# Mutations in a minibinder against bacterial thioredoxin

The target, bacterial thioredoxin: MRVIQSIDRKGTQMSEHIIHVTDATFEAEVLKAAEPVLLDFWAPWCGPCKMIAPILDQLAQEWAGKVKVVKMNVDENQVVPAQFGIRSIPTLVVLKDGKVLANRSGALAKPQLEAFVNASING

The starting 66-residue binder: DYFREEFRKLSKEELKELLKKIAEEYGPEYYEFYVQQFGDDDDDEVHEVLVEFLYSYYYYRYKYLQ

Computed backbone of the complex, before any changes:
């Protein structure tokens, strides 16, 4: 019998734990999420967004089942970013039970990002 | 990209001055985070990091906050 292994034998890395949300899916995926949510507003042209992307991939994996990490592309989605008053990217927002607990503009190193999320949830 | 190239024409010192003005609103960690990634003495990488930060900050405002 042939073993059906991961289809990604070439080592292609995709973030299986990052959920990409749209204006249409935002309510269901973010506001009605059972766990706390870390939401990243980003765009493909944003250098600092690219700097934190691998950090978010790591955290999404480490926090699977505990903190839901989601991303919203602001080039493809304009309603939610406007409702949140986004003035620069990246912007990170922590939510729980449909309520914003904290937000922060700008890129962070991994320890600072962990501290931001932990303080937001536990404060 | 034309917008990004305009920032590349500025010296590192000119870019830091712009970043300091932004940091007055958001705190000094914007500057320190970006410099910390590359160390104190890597002028070429620090210059490009500053360009990318300033580009993303001003381009978002240009495109979506007119």
């Amino acid at each position: 019998m042939r073993v059906i292994q991961s289809i990604d034998r070439k080592g292609t890395q995709m973030s299986e734990h990052i959920i990409h949300v749209t204006d249409a899916t935002f309510e269901a995926e973010v506001l009605k999420a059972a766990e706390p949510v870390l939401l990243d507003f980003w765009a493909p042209w944003c250098g600092p967004c690219k700097m934190i992307a691998p950090i978010l991939d790591q955290l999404a994996q480490e926090w699977a089942g505990k903190v839901k990490v989601v991303k919203m592309n602001v080039d493809e989605n304009q309603v939610v970013p406007a409702q949140f008053g986004i003035r620069s990217i990246p912007t990170l927002v922590v939510l729980k039970d449909g309520k914003v607990l904290a937000n922060r503009s700008g890129a962070l190193a991994k320890p600072q990002l962990e501290a931001f999320v932990n303080a937001s949830i536990n404060g | 990209d034309y917008f990004r190239e305009e920032f590349r024409k500025l010296s590192k010192e000119e870019l830091k001055e712009l970043l300091k003005k932004i940091a007055e609103e958001y705190g000094p960690e914007y500057y320190e985070f970006y410099v910390q990634q590359f160390g104190d003495d890597d002028d070429d990488e620090v210059h490009e990091v500053l360009v990318e930060f300033l580009y993303s900050y001003y381009y978002y405002r240009y495109k979506y906050l007119q």

All structures here were modelled, and every effect on binding is a prediction drawn from them rather than a measurement.

(1) As I read the models, Y64L was a large loss for binding. Binder Y64, on helix 4, had rested against target V74 and hydrogen-bonded to its backbone and to D75. Leucine's side chain can make neither bond, which may be why the mutant could not be placed reliably.

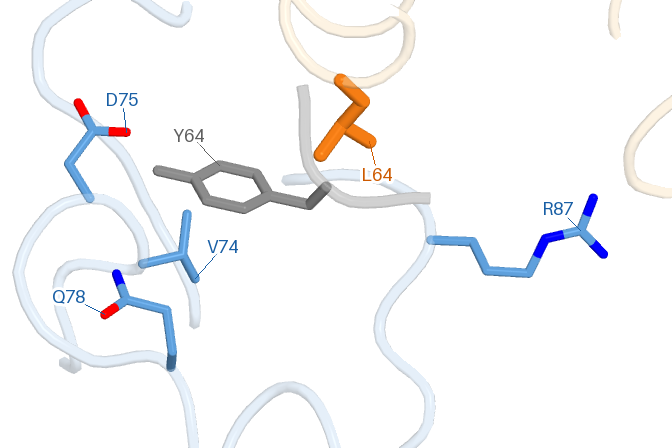
Y64L near target V74 and D75, with the old side chain gray, the new one orange and target residues blue. Here and below, any dashes link polar atoms that lie close in one sampled model; some don't hold up in repeat predictions, and the text doesn't count them.

(2) Predicted binding for the P28G mutant seemed stronger than for the parent sequence. Neither residue at this binder loop position kept a steady hold on the target, so the contacts did not explain the gain. Glycine may have let the loop adopt a more suitable shape. P28G was carried forward.

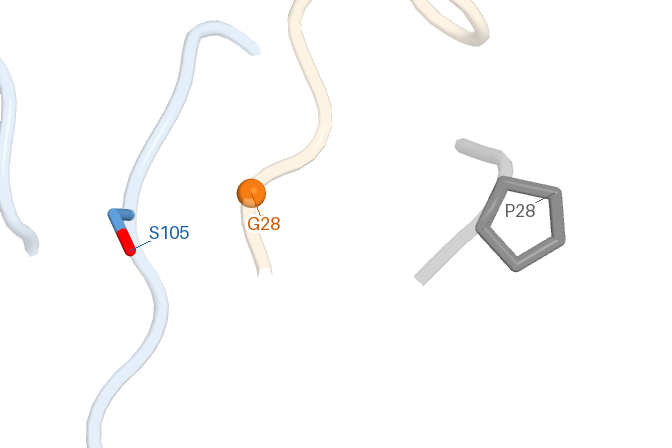
P28G near target S105, with the old binder laid onto the new pose.

(3) Next came Y30D, which gave a far looser predicted binder than the parent sequence. Binder Y30, on helix 3, had only grazed target A107, yet the mutant found no convincing binding position. So slight a contact hardly accounted for the loss.

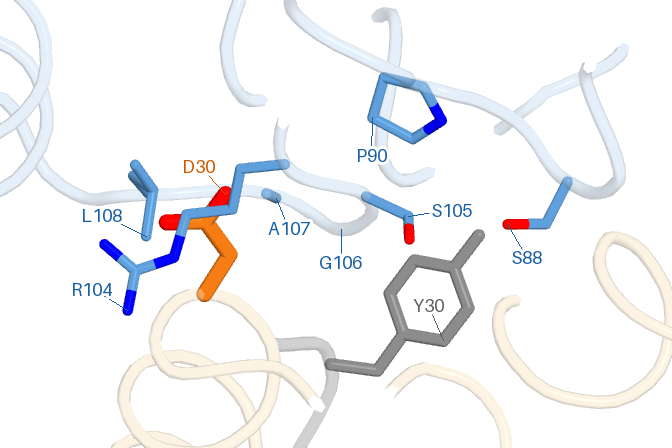
Y30D laid onto the earlier pose, near target R104, S105, G106 and A107.

(4) F38L was predicted to weaken binding sharply. Binder F38 sat in a loop and just brushed target M51, but with leucine the modelled complex became uncertain. The interface offered little explanation, though the ring may have supported the binder's own fold.

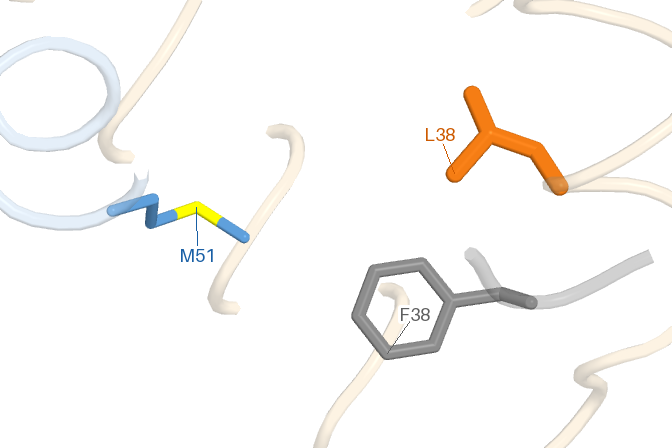
F38L laid onto the earlier pose, near target M51.

(5) For the Y60T mutant, expected binding was much weaker than the parent sequence's. Binder Y60, on helix 4, had nestled among target W45, V74, I86, R87, S88 and I89, hydrogen-bonding to the I86 backbone. Threonine was probably too short to fill that pocket, and no dependable pose emerged.

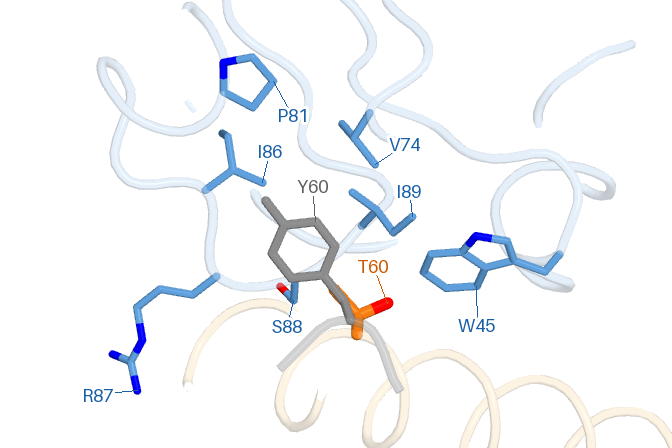
Y60T among target W45, V74 and I86 to I89.

(6) To my eye, R61H with L65Y was a loss for predicted binding. Binder R61 had hydrogen-bonded to the backbone of target R87 despite their like charges, whereas H61 made no lasting contact. In the binder's tail, Y65 leaned on target R87 as leucine had. The lost bond may have mattered, but the two mutations could not be separated.

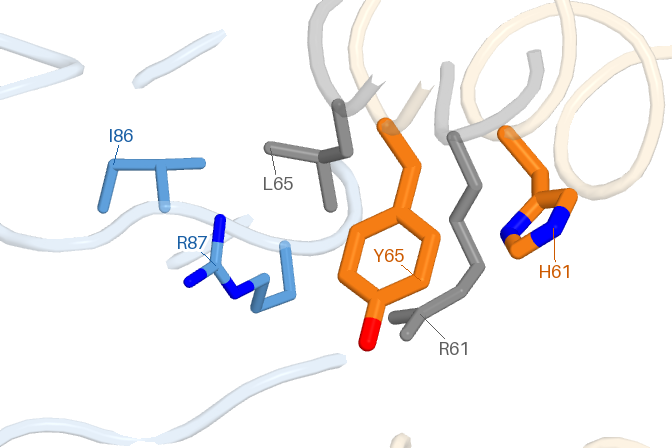
R61H and L65Y beside target I86 and R87.

(7) Computed binding for the Y57T mutant looked far weaker than for the parent sequence. Binder Y57, on helix 4, had lain against target S88, and the mutant had no trustworthy placement. A small, branched threonine may have given up both packing and helix stability.

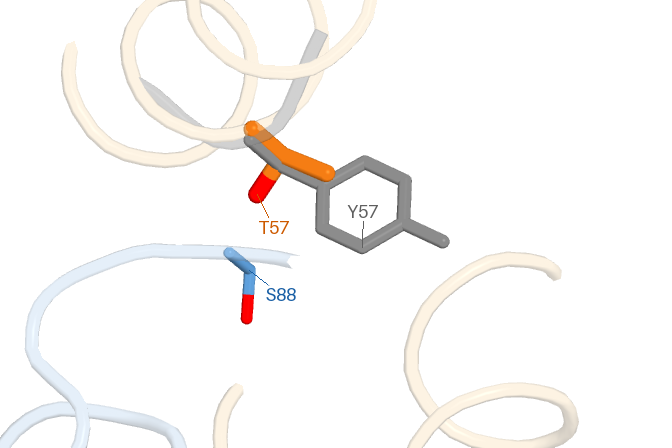
Y57T beside target S88.

(8) The next mutant paired F3M with Y60F and was predicted to bind more tightly than the parent sequence. Binder position 3, on helix 1, made no steady target contact either way. F60 kept the tyrosine's packing partners while giving up the bond to target I86, suggesting that the ring mattered more than the hydroxyl. Elsewhere, binder E29 gained a backbone hydrogen bond with target A107, and binder Y30 reached target P48. Both mutations were kept, with neither earning sole credit.

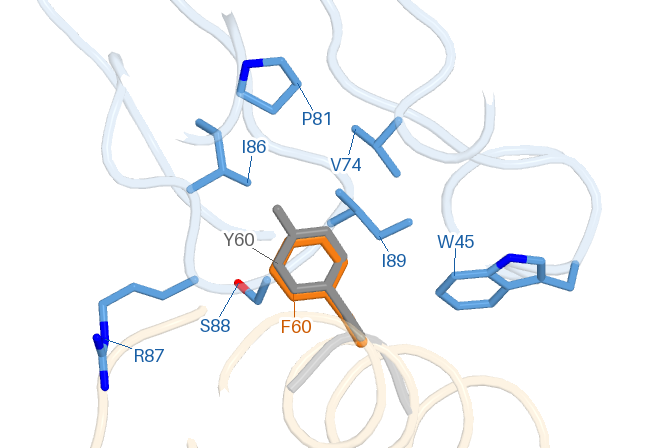
Y60F among target W45, V74 and I86 to I89.

(9) Tried again in this background, Y30D was predicted to strengthen binding. Binder Y30 had by now been touching target P48 and G106 and bonding to the I89 backbone. With aspartate the pose shifted: D30 formed a salt bridge with target R104, lay against A107 and hydrogen-bonded to its backbone, while binder Y26 took over the bond to target I89. Y30D was kept. Its reversal from mutant 3 showed that its value depended on F3M, Y60F or both.

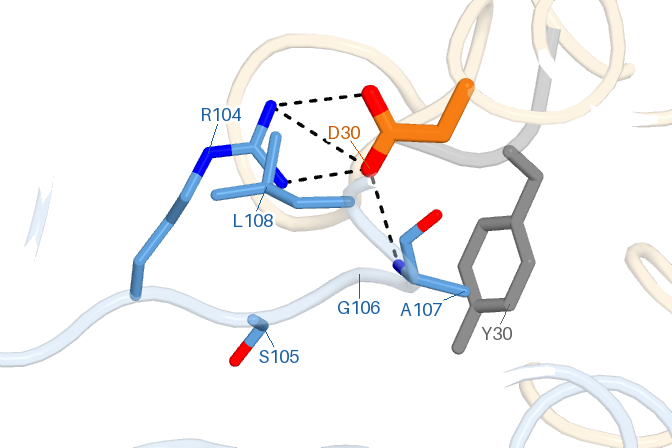
Y30D near target R104 and A107, with the old binder laid onto the new pose.

(10) For Y26D, the models pointed to much weaker binding than the parent sequence's. Binder loop residue Y26 had covered target S88, I89 and G106 and bonded to the I89 backbone. Aspartate paired with target R87 instead, and binder D30 lost its hold on target R104 and A107. The new salt bridge apparently could not repay those losses.

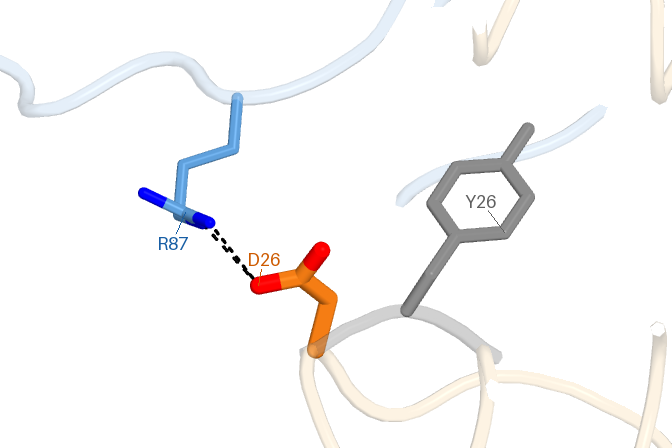
Y26D near target R87, with the old binder laid onto the new pose.

(11) I read Y57W as a large predicted loss for binding. Both rings only skimmed target S88, but binder Y26 and D30 lost their hydrogen bonds to the target backbone. The bulkier indole may have disturbed how that part of the binder was seated.

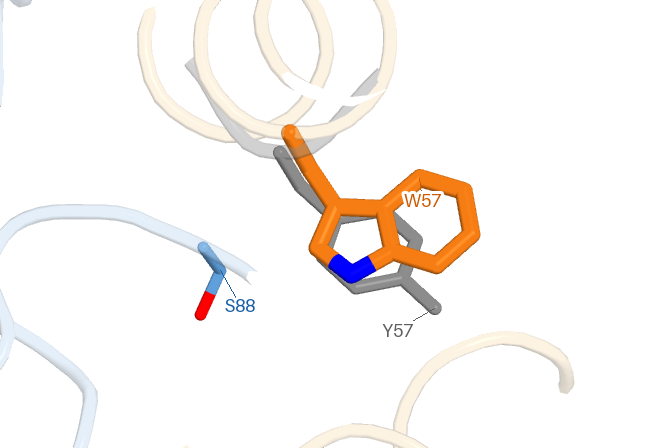
Y57W beside target S88.

(12) Modelled affinity for the mutant with E52W and Y57L seemed far lower than for the parent sequence. On helix 4, binder E52 had touched target G47, while Y57 scarcely reached target S88. No credible complex emerged. Crowding at 52 or loss of the ring at 57 could have been responsible.

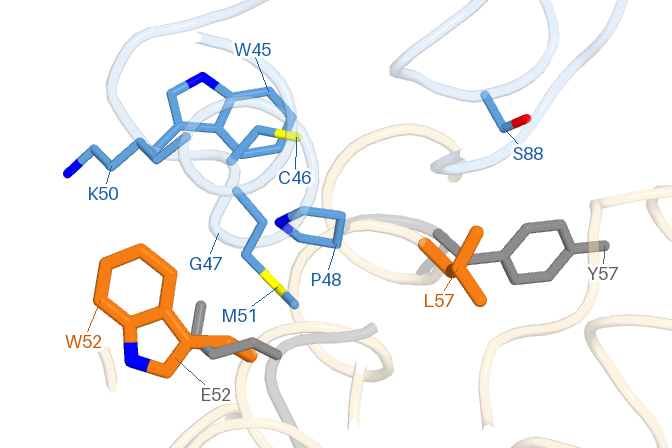
E52W and Y57L near target G47, P48 and S88.

(13) R61K and K63E came together, yielding a much looser predicted binder than the parent sequence. Binder R61 had sat near the like-charged target R87, and K63 had formed a salt bridge with target D75. The mutant could not be docked with confidence. I suspected repulsion between the new glutamate and target D75, although K63E was not tested alone.

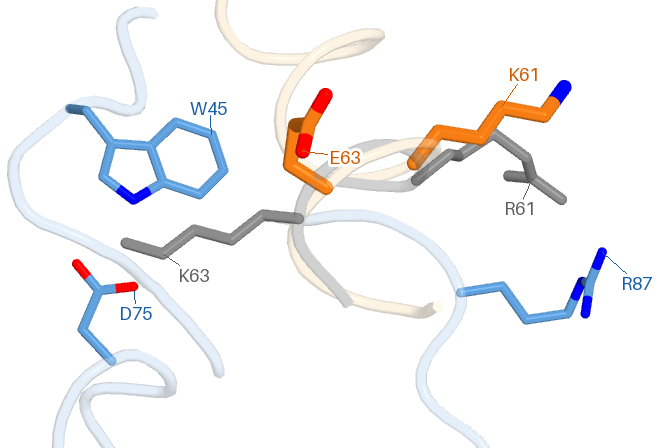
R61K and K63E laid onto the earlier pose, near target W45, D75 and R87.

(14) F33L with F60Y was predicted to weaken binding greatly. Binder F33, on helix 3, had lain across target L108, A109 and Q112, while F60 filled the pocket beside target W45. Removing one ring and restoring the other's hydroxyl left no reliable pose, and this mutant alone could not apportion the blame.

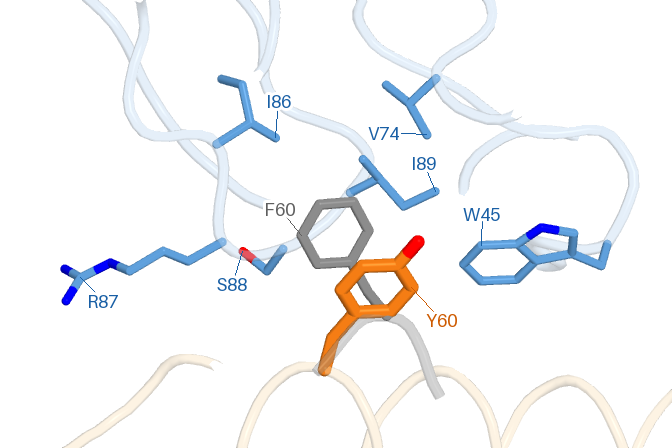
F60Y among target W45, V74 and I86 to I89.

(15) For L54V, expected binding fell far below the parent sequence's. Neither side chain engaged the target steadily, yet binder Y26 lost its bond to target I89, and binder Y55 came away from target W45. The effect was presumably indirect, with valine altering how helix 4 packed within the binder.

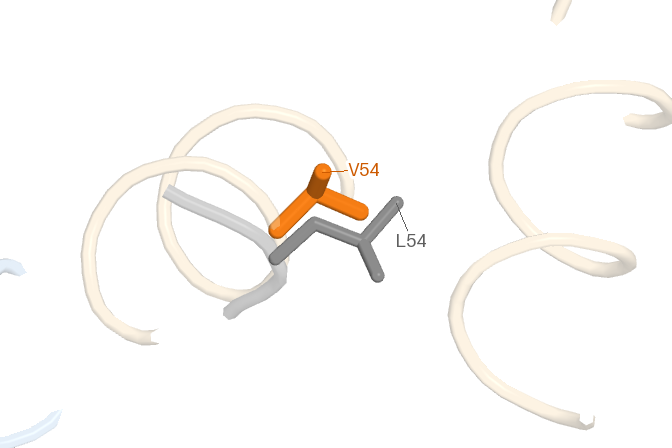
L54V, with no target residue close enough to be drawn.

(16) The way I saw it, F60W was a heavy loss for predicted binding. Binder F60 had fitted between target W45 and the I86 to I89 loop, and the tryptophan mutant found no clear seat. Taken with the threonine result, this suggested a pocket sized for a single six-membered ring.

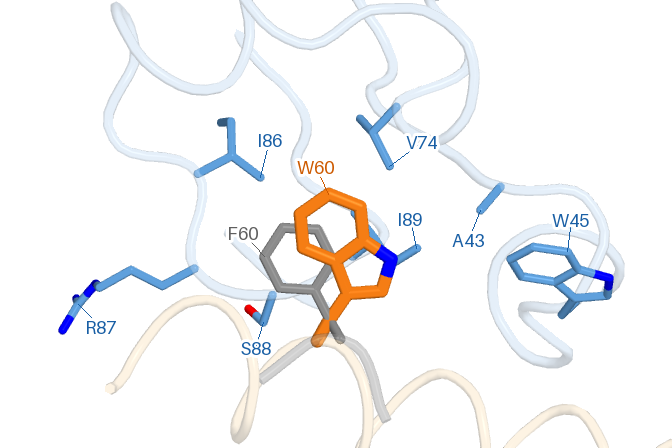
F60W among target A43, W45, V74 and I86 to I89.

(17) Predicted binding for Y26H appeared much weaker than for the parent sequence. Histidine merely brushed target R87 and S105, giving up the tyrosine's packing and its bond to target I89. Binder Y34 also lost its bond to the target L108 backbone. Like aspartate, histidine probably lacked the necessary reach.

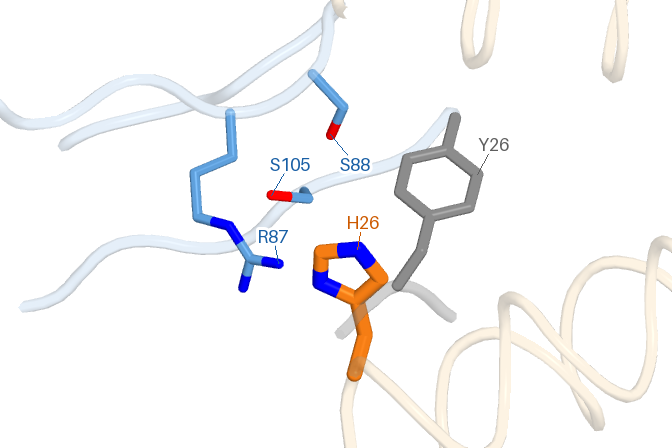
Y26H near target R87, S88 and S105, with the old binder laid onto the new pose.

(18) Combining D30L with Y64F produced a far looser computed binder than the parent sequence. Binder L30 touched target P48 in place of the aspartate's links to R104 and A107. F64 still rested on target V74 but no longer hydrogen-bonded to it or to D75. Both mutations removed polar contacts, so either could have driven the loss.

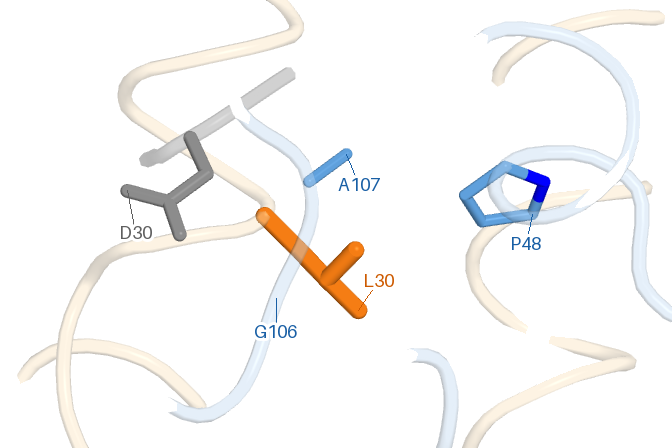
D30L near target P48, G106 and A107, with the old binder laid onto the new pose.

(19) On its own, F33L was predicted to weaken binding. Leucine kept the contact with target Q112 but lost L108 and A109, probably for want of the ring's broad face. The loss was milder than in mutant 14, implying that F60Y had added to the damage there.

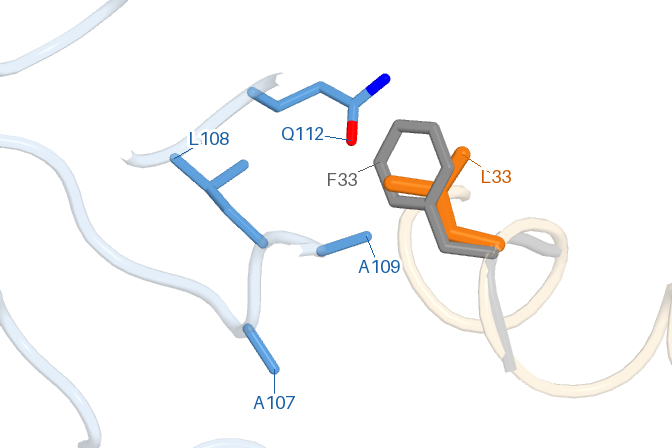
F33L near target A107, L108, A109 and Q112.

The best design carried F3M, P28G, Y30D and Y60F. Its interface was modelled with confidence, and it was predicted to bind far better than the starting binder.

Its sequence: DYMREEFRKLSKEELKELLKKIAEEYGGEDYEFYVQQFGDDDDDEVHEVLVEFLYSYYYFRYKYLQ

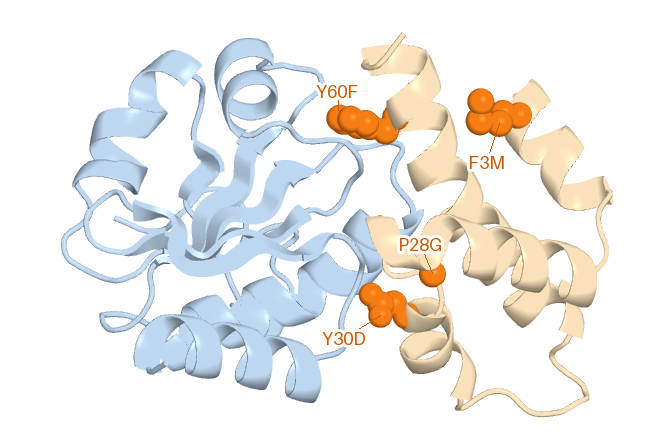
The final complex, with the target pale blue, the binder pale orange and side chains that differ from the start as orange spheres.

For this target, the predictions favored well-fitted aromatic rings flanked by specific polar contacts. On binder helix 4, that meant phenylalanine at 60 for the pocket between target W45 and I86 to I89, tyrosine at 64 to hydrogen-bond with target V74 and D75, and probably a positive charge at 63 facing target D75. Across the interface, they favored tyrosine at binder 26 to reach the target I89 backbone, and phenylalanine at 33 over target L108 and A109. Aspartate at binder 30 suited target R104 and A107, but only once M3 and F60 were in place.

The models disfavored a much smaller or larger residue at binder 60, short polar residues at 26, and leucine at 33 or 64. They also favored keeping binder G28, F38, L54 and Y57, which touched the target little or not at all but may have held the contacting residues in position.